The target is a GCN5-related N-acetyltransferase from Catenulispora, a member of a family of enzymes that transfer acetyl groups from acetyl-CoA; the chain used here may be one domain of the full protein. The binder is a helical minibinder of 89 residues.

Target sequence: MRTARPGDLYRIAELESQLFGHLGFSHSALLQLYGTSGEAWLVAEDLEGVWGYALTTRAMDDPRVGWILALGVHSERRGEHIGRALLDESIVELRSRDMDTIKLTVEPGNLAAYALYIQAGFQDTGQIKEGDIGDGMPRKILTLLLPTVLAASQPEEPADEQHEEQVPEDIAGISLDFQDRFPRA

Starting binder sequence: SMNEILKALLKVFIKLKEGEDEVDEDDVDEGFDTLEELIEKYPDNPLIKKLKRYLDETEGEFDDELEWLRYMVDGMSDEIVDVLFDGAR

The two are predicted to dock like this:
Amino acid sequence: MRTARPGDLYRIAELESQLFGHLGFSHSALLQLYGTSGEAWLVAEDLEGVWGYALTTRAMDDPRVGWILALGVHSERRGEHIGRALLDESIVELRSRDMDTIKLTVEPGNLAAYALYIQAGFQDTGQIKEGDIGDGMPRKILTLLLPTVLAASQPEEPADEQHEEQVPEDIAGISLDFQDRFPRA
Amino acid sequence: SMNEILKALLKVFIKLKEGEDEVDEDDVDEGFDTLEELIEKYPDNPLIKKLKRYLDETEGEFDDELEWLRYMVDGMSDEIVDVLFDGAR
């Protein structure tokens, strides 16, 4: 498992085409996305080449939210735990970049992907996203909340909101550290 | 094909994980019928051999077939997913 390089993008586009047909990311689309988010992208590589990939990005409107845009594994390499490893390592990579929430979309009929995400701790909150990739199929939004070690929100009431404004404690901006150290019961 | 039957089994497994209130007797019957079909059609496949062993070793340990099927889900779902997954966007 390693981070992707610009030289991988033709191979990733090939895998996207095999898995998703004309709805897969083109090489030109991958080049544009790589320029904004490619530092966190992962590939599964062996001596014969690249056989899987994970494409991720940071939400523009909330820098603590990351998105998994795509996971792909070559169909002949199923059953080798590559998909779960890419997912797990992407979660680690995004967390290391200060994201505490990871989101993705999944086609309702993609039962294997849905189950993979649920097994990894993603939750189906019932949110739907229409027409996400141009196929006309609605997609479920699944969310993974990552626990924070240093910042404790107030003990979780049935305050169904995900985060009250939890201020990072080590930034140049001021944080009220003492208010955040006592978790709610 | 084996993968189509595995997808049918996985559909039952997902329903079980999302809510017991959504699972009826027909769903449980479908789950066991699908397991039997896999074992009958693909007896030499390594995954199906493991399924059969797990089913045989737990026979009679549960009073409730729903509980038995849920136990099968917990024991086998990761391997079924691994064999089926190749991509998501």
């Amino acid at each position: 498992m390693r981070t992707a390089r610009p030289g991988d993008l033709y191979r990733i586009a090939e895998l996207e085409s095999q898995l998703f047909g004309h709805l897969g990311f083109s090489h030109s689309a991958l080049l544009q996305l790589y320029g904004t988010s490619g530092e966190a992208w992962l590939v599964a590589e062996d001596l014969e080449g690249v056989w899987g990939y994970a494409l991720t990005t940071r939400a523009m409107d909330d820098p603590r939210v990351g998105w998994i845009l795509a996971l792909g594994v070559h169909s002949e390499r199923r059953g080798e735990h590559i998909g779960r490893a890419l997912l797990d390592e992407s979660i680690v990579e995004l967390r290391s970049r200060d994201m505490d929430t990871i989101k993705l979309t999944v086609e309702p009929g993609n039962l294997a992907a849905y189950a993979l995400y649920i097994q990894a701790g993603f939750q189906d909150t019932g949110q739907i996203k229409e027409g996400d990739i141009g196929d006309g199929m609605p997609r479920k939004i699944l969310t993974l909340l990552l626990p924070t070690v240093l910042a404790a929100s107030q003990p979780e009431e049935p305050a169904d909101e995900q985060h009250e404004e939890q201020v990072p404690e080590d930034i140049a901006g001021i944080s009220l550290d003492f208010q955040d150290r006592f978790p709610r019961a | 094909s084996m993968n189509e039957i595995l997808k049918a089994l996985l559909k039952v497994f997902i329903k079980l994980k999302e809510g017991e209130d959504e699972v009826d007797e027909d769903d449980v019957d479908e789950g066991f019928d699908t397991l039997e079909e896999l074992i009958e059609k693909y007896p030499d496949n390594p995954l199906i051999k493991k399924l059969k062993r797990y089913l045989d070793e737990t026979e009679g340990e549960f009073d409730d077939e729903l509980e038995w099927l849920r136990y099968m889900v917990d024991g086998m779902s990761d391997e079924i997913v691994d064999v089926l997954f190749d991509g998501a966007r």

Every structure and every binding outcome below is a computed estimate of how good the interface looks, and none has been tested at the bench.

In the starting model, the binder grips the target with two helices and its C-terminal tail. On helix 1, Leu10, Lys11 and Ile14 pack on the target's Leu111, with Ala112, Tyr114 and Ala115 close by, and Glu18 hydrogen-bonds to Tyr114. On helix 4, Ser77 and Asp78 hydrogen-bond to the target's Gln119, Val81 packs on Leu116, and Asp82 bonds with Gly79 and His81. The tail goes deepest: Phe85 fills a pocket lined by Leu71, Val73, Gly83, Ala112, Ala113 and Leu116, Ala88 pairs backbone to backbone with Leu71, and Arg89 forms a salt bridge with Glu16. Each mutant below is compared with the parent sequence, meaning the best design up to that point.

## Mutant 1: F13Y + V83Y

This mutant makes two replacements, F13Y on helix 1 and V83Y on helix 4. Predicted affinity is about the same, and the parent sequence is kept. Phe13 has no steady target contact, whereas Tyr13 packs on the target's Ala115. Val83 only grazes Arg78 and Gly79; Tyr83 adds a hydrogen bond to Arg78, but through its backbone. Meanwhile Glu18 loses its packing on Tyr114 and Asp86 its salt bridge with Arg78, so gains and losses may roughly cancel.

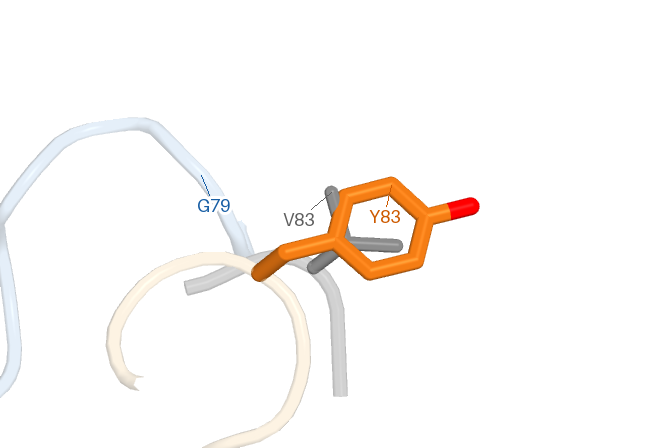
Close-up of V83Y beside the target's Gly79, with the old side chain gray, the new one orange and the target residue blue. Throughout, dashed lines are the polar contacts of just the one model drawn; the text goes by what most predictions agree on, which may be fewer bonds.

## Mutant 2: E36D + D56E + V83E

Here E36D on helix 2 and D56E on helix 3 join V83E on helix 4. Computed binding shows no real change, and the parent sequence stands. Residues 36 and 56 touch nothing on the target before or after, and both replacements keep the negative charge. Glu83, like Val83, makes only light contact with Arg78 and Gly79. The likely reason for the flat result is that none of these side chains carries much of the interface.

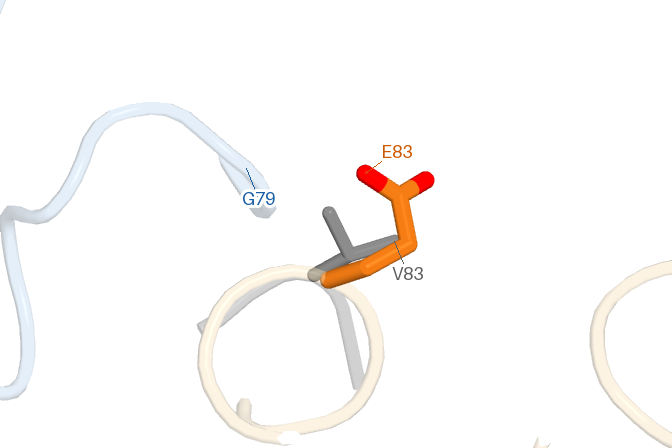
Close-up of V83E near the target's Gly79, with the old binder laid onto the new pose.

## Mutant 3: L10Q + L84Q + R89Q

Three glutamines come in together: L10Q on helix 1, L84Q on helix 4 and R89Q at the C-terminus. The mutant is predicted to bind far worse and is dropped. Arg89 starts with a salt bridge to the target's Glu16, packing on Phe20, Phe25, Ala70 and Ile133, and a hydrogen bond to the backbone of Leu23. Gln89 keeps a hydrogen bond to Glu16, the one to Leu23 and the packing on Phe20. Gln10 loses Ala112, while residue 84 stays peripheral. Losing the positive charge opposite Glu16 probably hurts, though the three replacements are not separated.

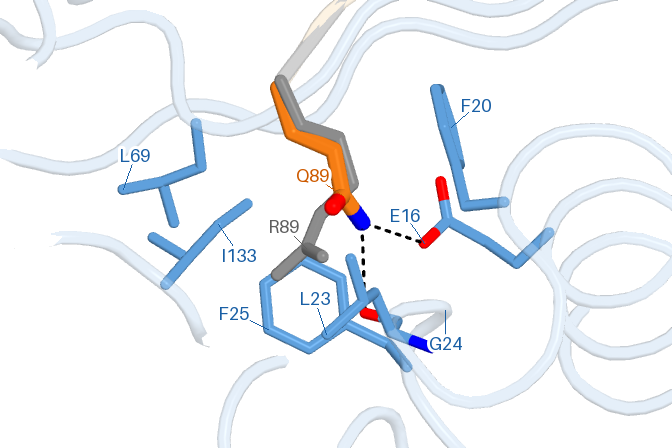
Close-up of R89Q among the target's Glu16, Phe20, Leu23, Gly24, Phe25, Leu69 and Ile133.

## Mutant 4: I14Y + V81H + A88M

This mutant combines I14Y on helix 1, V81H on helix 4 and A88M in the tail. Computed binding goes down sharply, so the parent sequence remains. In the parent, Ile14 packs on the target's Leu111, Tyr114 and Ala115, Val81 on Leu116, and Ala88 on Tyr117. The mutant's placement is too uncertain for new contacts to be read. All three replacements enlarge side chains that already sit against the target, so crowding is a plausible cause, but no single one can be blamed.

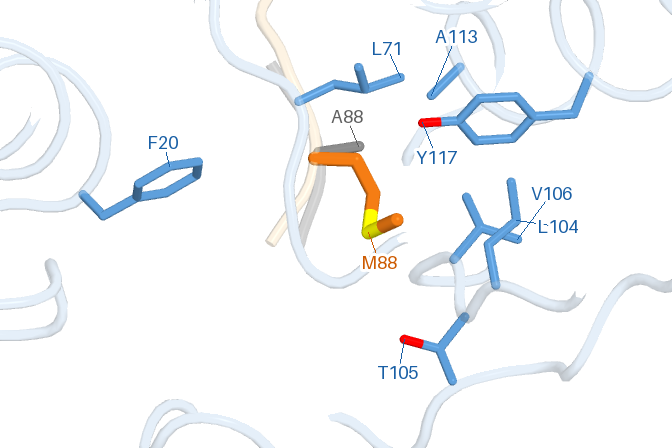
Close-up of A88M with the target's Phe20, Leu71, Leu104, Thr105, Val106, Ala113 and Tyr117.

## Mutant 5: E18K + V81L

The replacements are E18K on helix 1 and V81L on helix 4. Predicted affinity is lower, and the parent sequence is retained. Glu18 hydrogen-bonds to the target's Tyr114 and packs on it, with the like charge of Asp124 nearby. Lys18 keeps the packing, loses the hydrogen bond and comes near another like charge, Lys140. Leu81 actually widens its contact, from Leu116 alone to Ala115, Leu116 and Gln119. The lost hydrogen bond may outweigh that extra packing, but the pair is not tested apart.

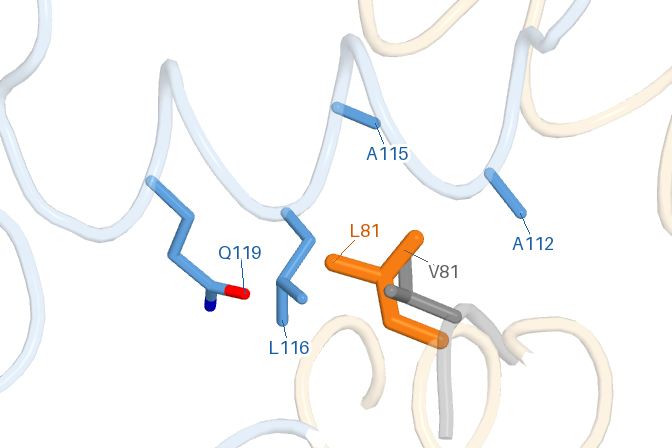
Close-up of V81L against the target's Ala112, Ala115, Leu116 and Gln119.

## Mutant 6: L10E + K11Q

Two neighbors on helix 1 change, L10E and K11Q. The mutant is predicted to bind far worse, leaving the parent sequence in place. Leu10 packs on the target's Leu111 and Ala112, and Lys11 also lies against Leu111. No dependable pose emerges for the mutant, so its contacts stay unknown. A charged glutamate is a poor match for the apolar surface that Leu10 covers, which may explain much of the drop.

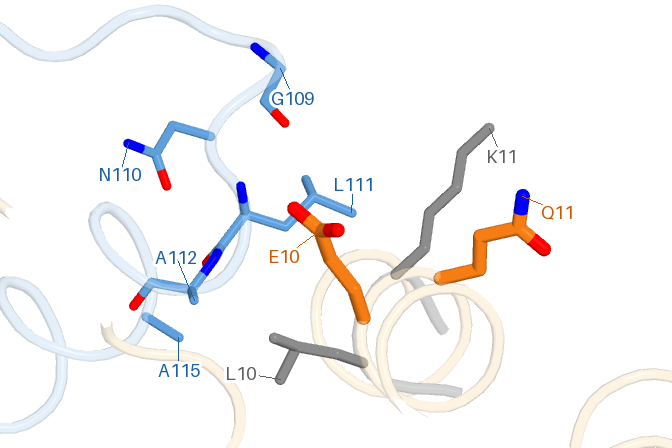
Close-up of L10E + K11Q near the target's Gly109, Asn110, Leu111, Ala112 and Ala115, with the mutant laid onto the earlier pose.

## Mutant 7: S77I + D78Y

Adjacent residues on helix 4 are replaced, S77I and D78Y. Computed binding goes up, and this mutant becomes the new parent sequence. Ser77 and Asp78 both hydrogen-bond to the target's Gln119. Ile77 packs on Gln119 instead, and Tyr78 packs on His81 and Arg84. The pose shifts: Asp74 now hydrogen-bonds to Gln119 through its backbone, Lys17 packs on Ile118, and Val81 adds Ala115. Larger side chains that bury more surface may account for the gain, with credit shared between the two.

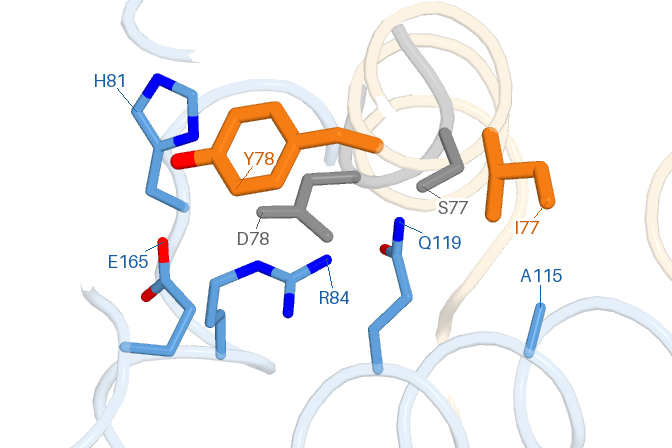
Close-up of S77I + D78Y with the target's His81, Arg84, Ala115, Gln119 and Glu165, the old binder laid onto the new pose.

## Mutant 8: F85K + D86S + A88D

Three tail residues change at once: F85K, D86S and A88D. Predicted affinity is far lower, and mutant 7 remains the parent sequence. Phe85 packs in the pocket formed by the target's Leu71, Val73, Gly83, Ala112, Ala113 and Leu116. Asp86 packs on Leu19 and Arg78 and pairs with Val73 through its backbone, while Ala88 pairs with Leu71 and packs on Tyr117. The model gives no trustworthy placement for the new tail. Putting a charged lysine where an aromatic ring fills an apolar pocket is a likely part of the problem.

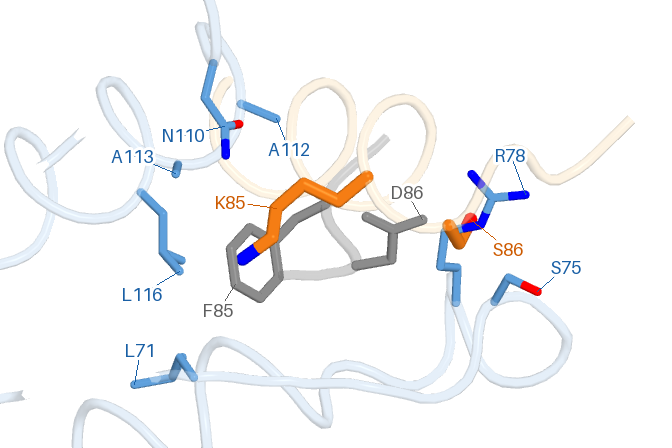
Close-up of F85K + D86S around the target's Leu71, Ser75, Arg78, Asn110, Ala112, Ala113 and Leu116, with the mutant laid onto the earlier pose.

## Mutant 9: L10Q + F85T

L10Q on helix 1 is paired with F85T in the tail. This mutant, too, is predicted to bind far worse, and the parent sequence is unchanged. Thr85 only brushes Arg78, Ala112, Ala113 and Leu116 on the target, where Phe85 packed firmly. Gln10 moves to Ala115 as the pose shifts; Leu6 picks up Leu111, Ala112 and Ala115, but Lys11 and Ile14 lose packing on Leu111. Threonine is probably too small to fill the pocket, although L10Q may contribute.

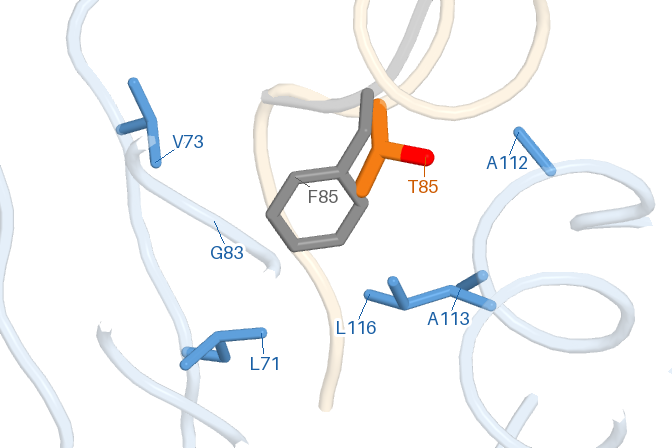
Close-up of F85T at the target's Leu71, Val73, Gly83, Ala112, Ala113 and Leu116.

## Mutant 10: E22P + D63E

Both replacements, E22P and D63E, lie in loops. Computed binding is about level with the parent sequence, which is kept. Neither position has a steady target contact before or after, although the pose shifts somewhat. Their distance from the interface probably explains the small effect.

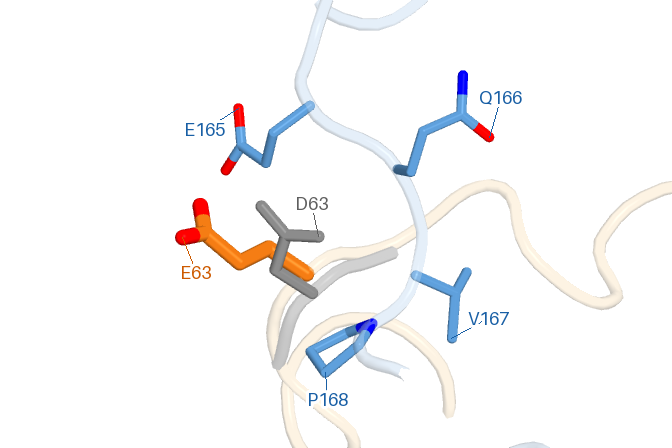
Close-up of D63E with the target's Glu165, Gln166, Val167 and Pro168, the old binder laid onto the new pose.

## Mutant 11: L10V + F62L + A88G

This mutant carries L10V on helix 1, F62L in a loop and A88G in the tail. Computed binding drops by a large margin, and the parent sequence holds. Val10 keeps the target's Leu111 but loses Ala112. Gly88 keeps its backbone pairing with Leu71 but no longer packs on Tyr117, and residue 62 touches nothing either way. The shifted pose also costs Asp74's hydrogen bond to Gln119. Trimming apolar side chains at positions 10 and 88 may leave the surface less well covered.

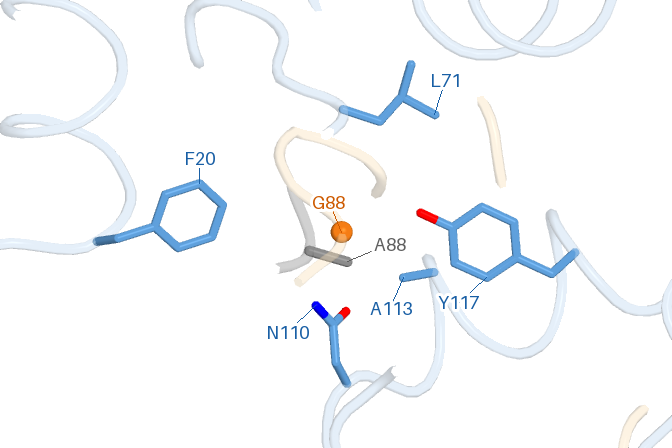
Close-up of A88G with the target's Phe20, Leu71, Asn110, Ala113 and Tyr117.

## Mutant 12: K7H + Y71E

K7H on helix 1 is combined with Y71E on helix 4. Predicted affinity hardly moves, so the parent sequence stays. Both Lys7 and His7 make only marginal contact with the target's Leu111, and residue 71 has no steady contact in either form. With so little at stake at either position, a flat result is unsurprising.

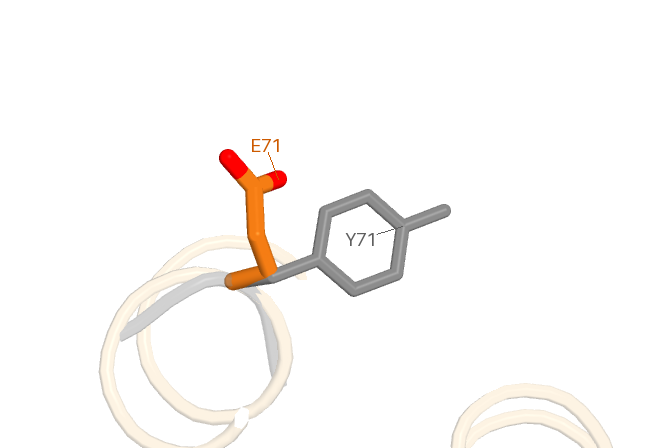
Close-up of Y71E, with the old binder laid onto the new pose and no target residue close enough to draw.

## Mutant 13: D74E + E79P + D82F

Three helix 4 residues are replaced: D74E, E79P and D82F. The mutant is predicted to bind far worse and is not carried forward. Asp82 bonds with the target's Gly79 through its backbone, and its side chain hydrogen-bonds to His81. Asp74 reaches Gln119 through its backbone, while Glu79 is marginal. The new pose is too unsure to interpret. Phenylalanine cannot replace the hydrogen bonds of the Asp82 side chain, a probable but not isolated cause.

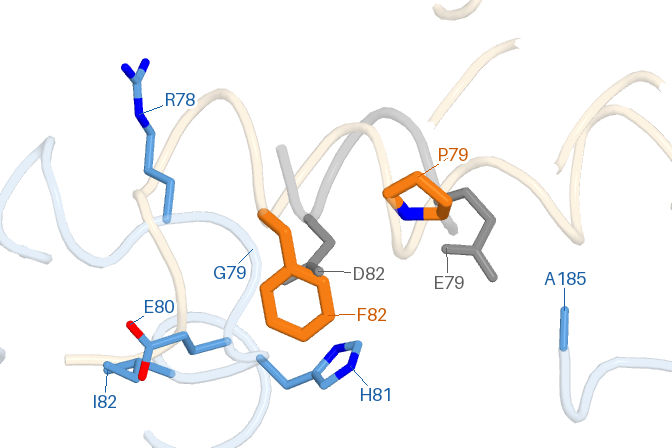
Close-up of E79P + D82F near the target's Arg78, Gly79, Glu80, His81, Ile82 and Ala185, with the mutant laid onto the earlier pose.

## Mutant 14: D74A + Y78H + A88M

D74A and Y78H on helix 4 are joined by A88M in the tail. Computed binding falls far below the parent sequence, which is retained. Ala74 loses the hydrogen bond to the target's Gln119, and His78 gives up packing on His81 and Arg84 for a faint touch on Gln119. Met88 keeps its pairing with Leu71 and packs on Leu104, Val106, Ala113 and Tyr117, more than Ala88 does. The added packing evidently does not rescue the design, and the contacts do not show which replacement costs most.

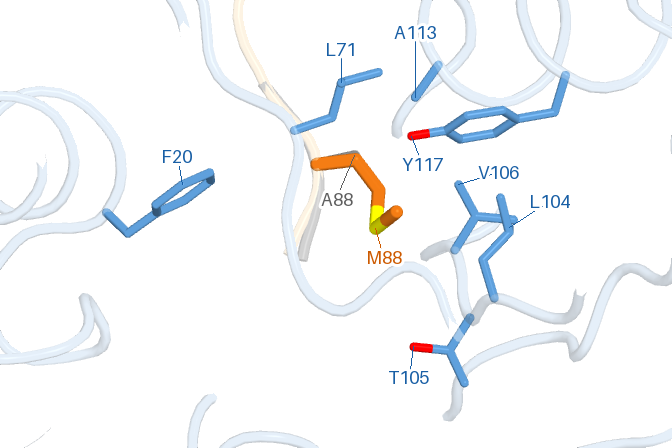
Close-up of A88M with the target's Phe20, Leu71, Leu104, Thr105, Val106, Ala113 and Tyr117.

## Mutant 15: F13Y + L47F + D63E

The replacements are F13Y on helix 1, L47F on helix 3 and D63E in a loop. The mutant is predicted to bind better and becomes the parent sequence. Phe13 has no steady contact, while Tyr13 packs on the target's Ile118 and Gln119. Residues 47 and 63 touch nothing before or after. Helix 1 resettles: Asn3 and Leu6 now pack on Leu111, and Leu6 also on Ala115, while Leu10 and Lys11 leave Leu111. Tyrosine, both aromatic and polar, suits this mixed patch, but an indirect effect of L47F cannot be excluded.

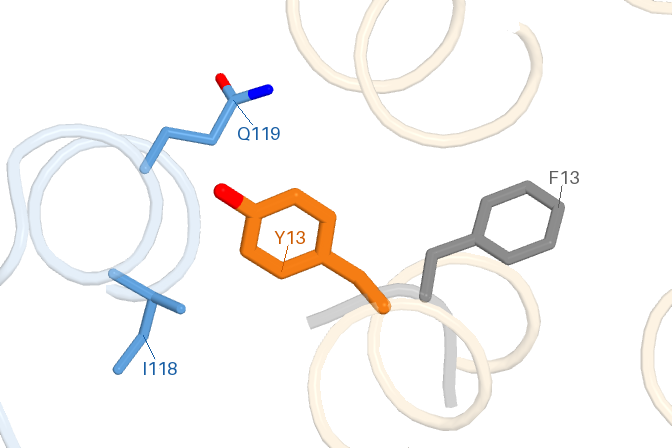
Close-up of F13Y with the target's Ile118 and Gln119, the old binder laid onto the new pose.

## The final design

Mutant 15 is the best design overall, combining S77I + D78Y with F13Y + L47F + D63E. It is predicted to bind far better than the starting design.

Final binder sequence: SMNEILKALLKVYIKLKEGEDEVDEDDVDEGFDTLEELIEKYPDNPFIKKLKRYLDETEGEFEDELEWLRYMVDGMIYEIVDVLFDGAR

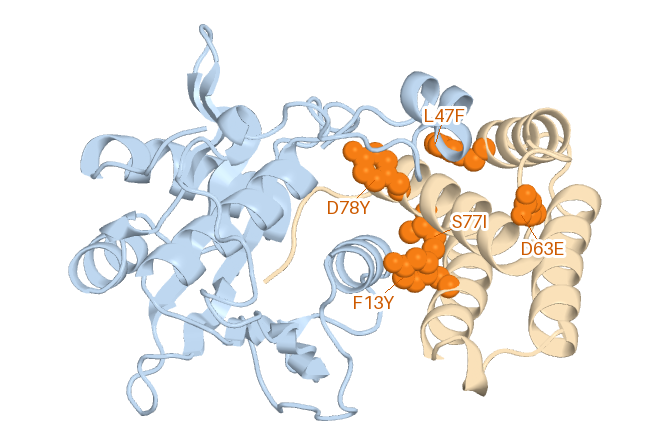
The whole final complex, with the target pale blue, the binder pale orange and the side chains that differ from the start shown as orange spheres.

## What this target wants from a binder

The predictions favor a tail that stays close to the original. Position 85 wants a large aromatic side chain in the apolar pocket; lysine and threonine both coincide with large losses. Position 88 favors alanine, since methionine, aspartate and glycine all appear in much weaker mutants, though always with other replacements. Position 89 favors arginine, facing Glu16 and nearby apolar residues.

On helix 4, Asp82 is best kept for Gly79 and His81, while isoleucine at 77 and tyrosine at 78 are favored together beside Gln119 and Arg84. On helix 1, position 10 favors leucine: glutamine, glutamate and valine all accompany large drops, again never alone. Tyrosine at 13 is level in one combination and better in another, so its benefit is likely but unproven. Glu18 also seems safer than lysine near Tyr114.

What to avoid, then, is charge or lost bulk against the apolar surface, and the loss of Asp82's hydrogen bonds. Positions with little or no target contact, such as 7, 36, 56, 71 and 83, tolerate the replacements tried with little predicted change.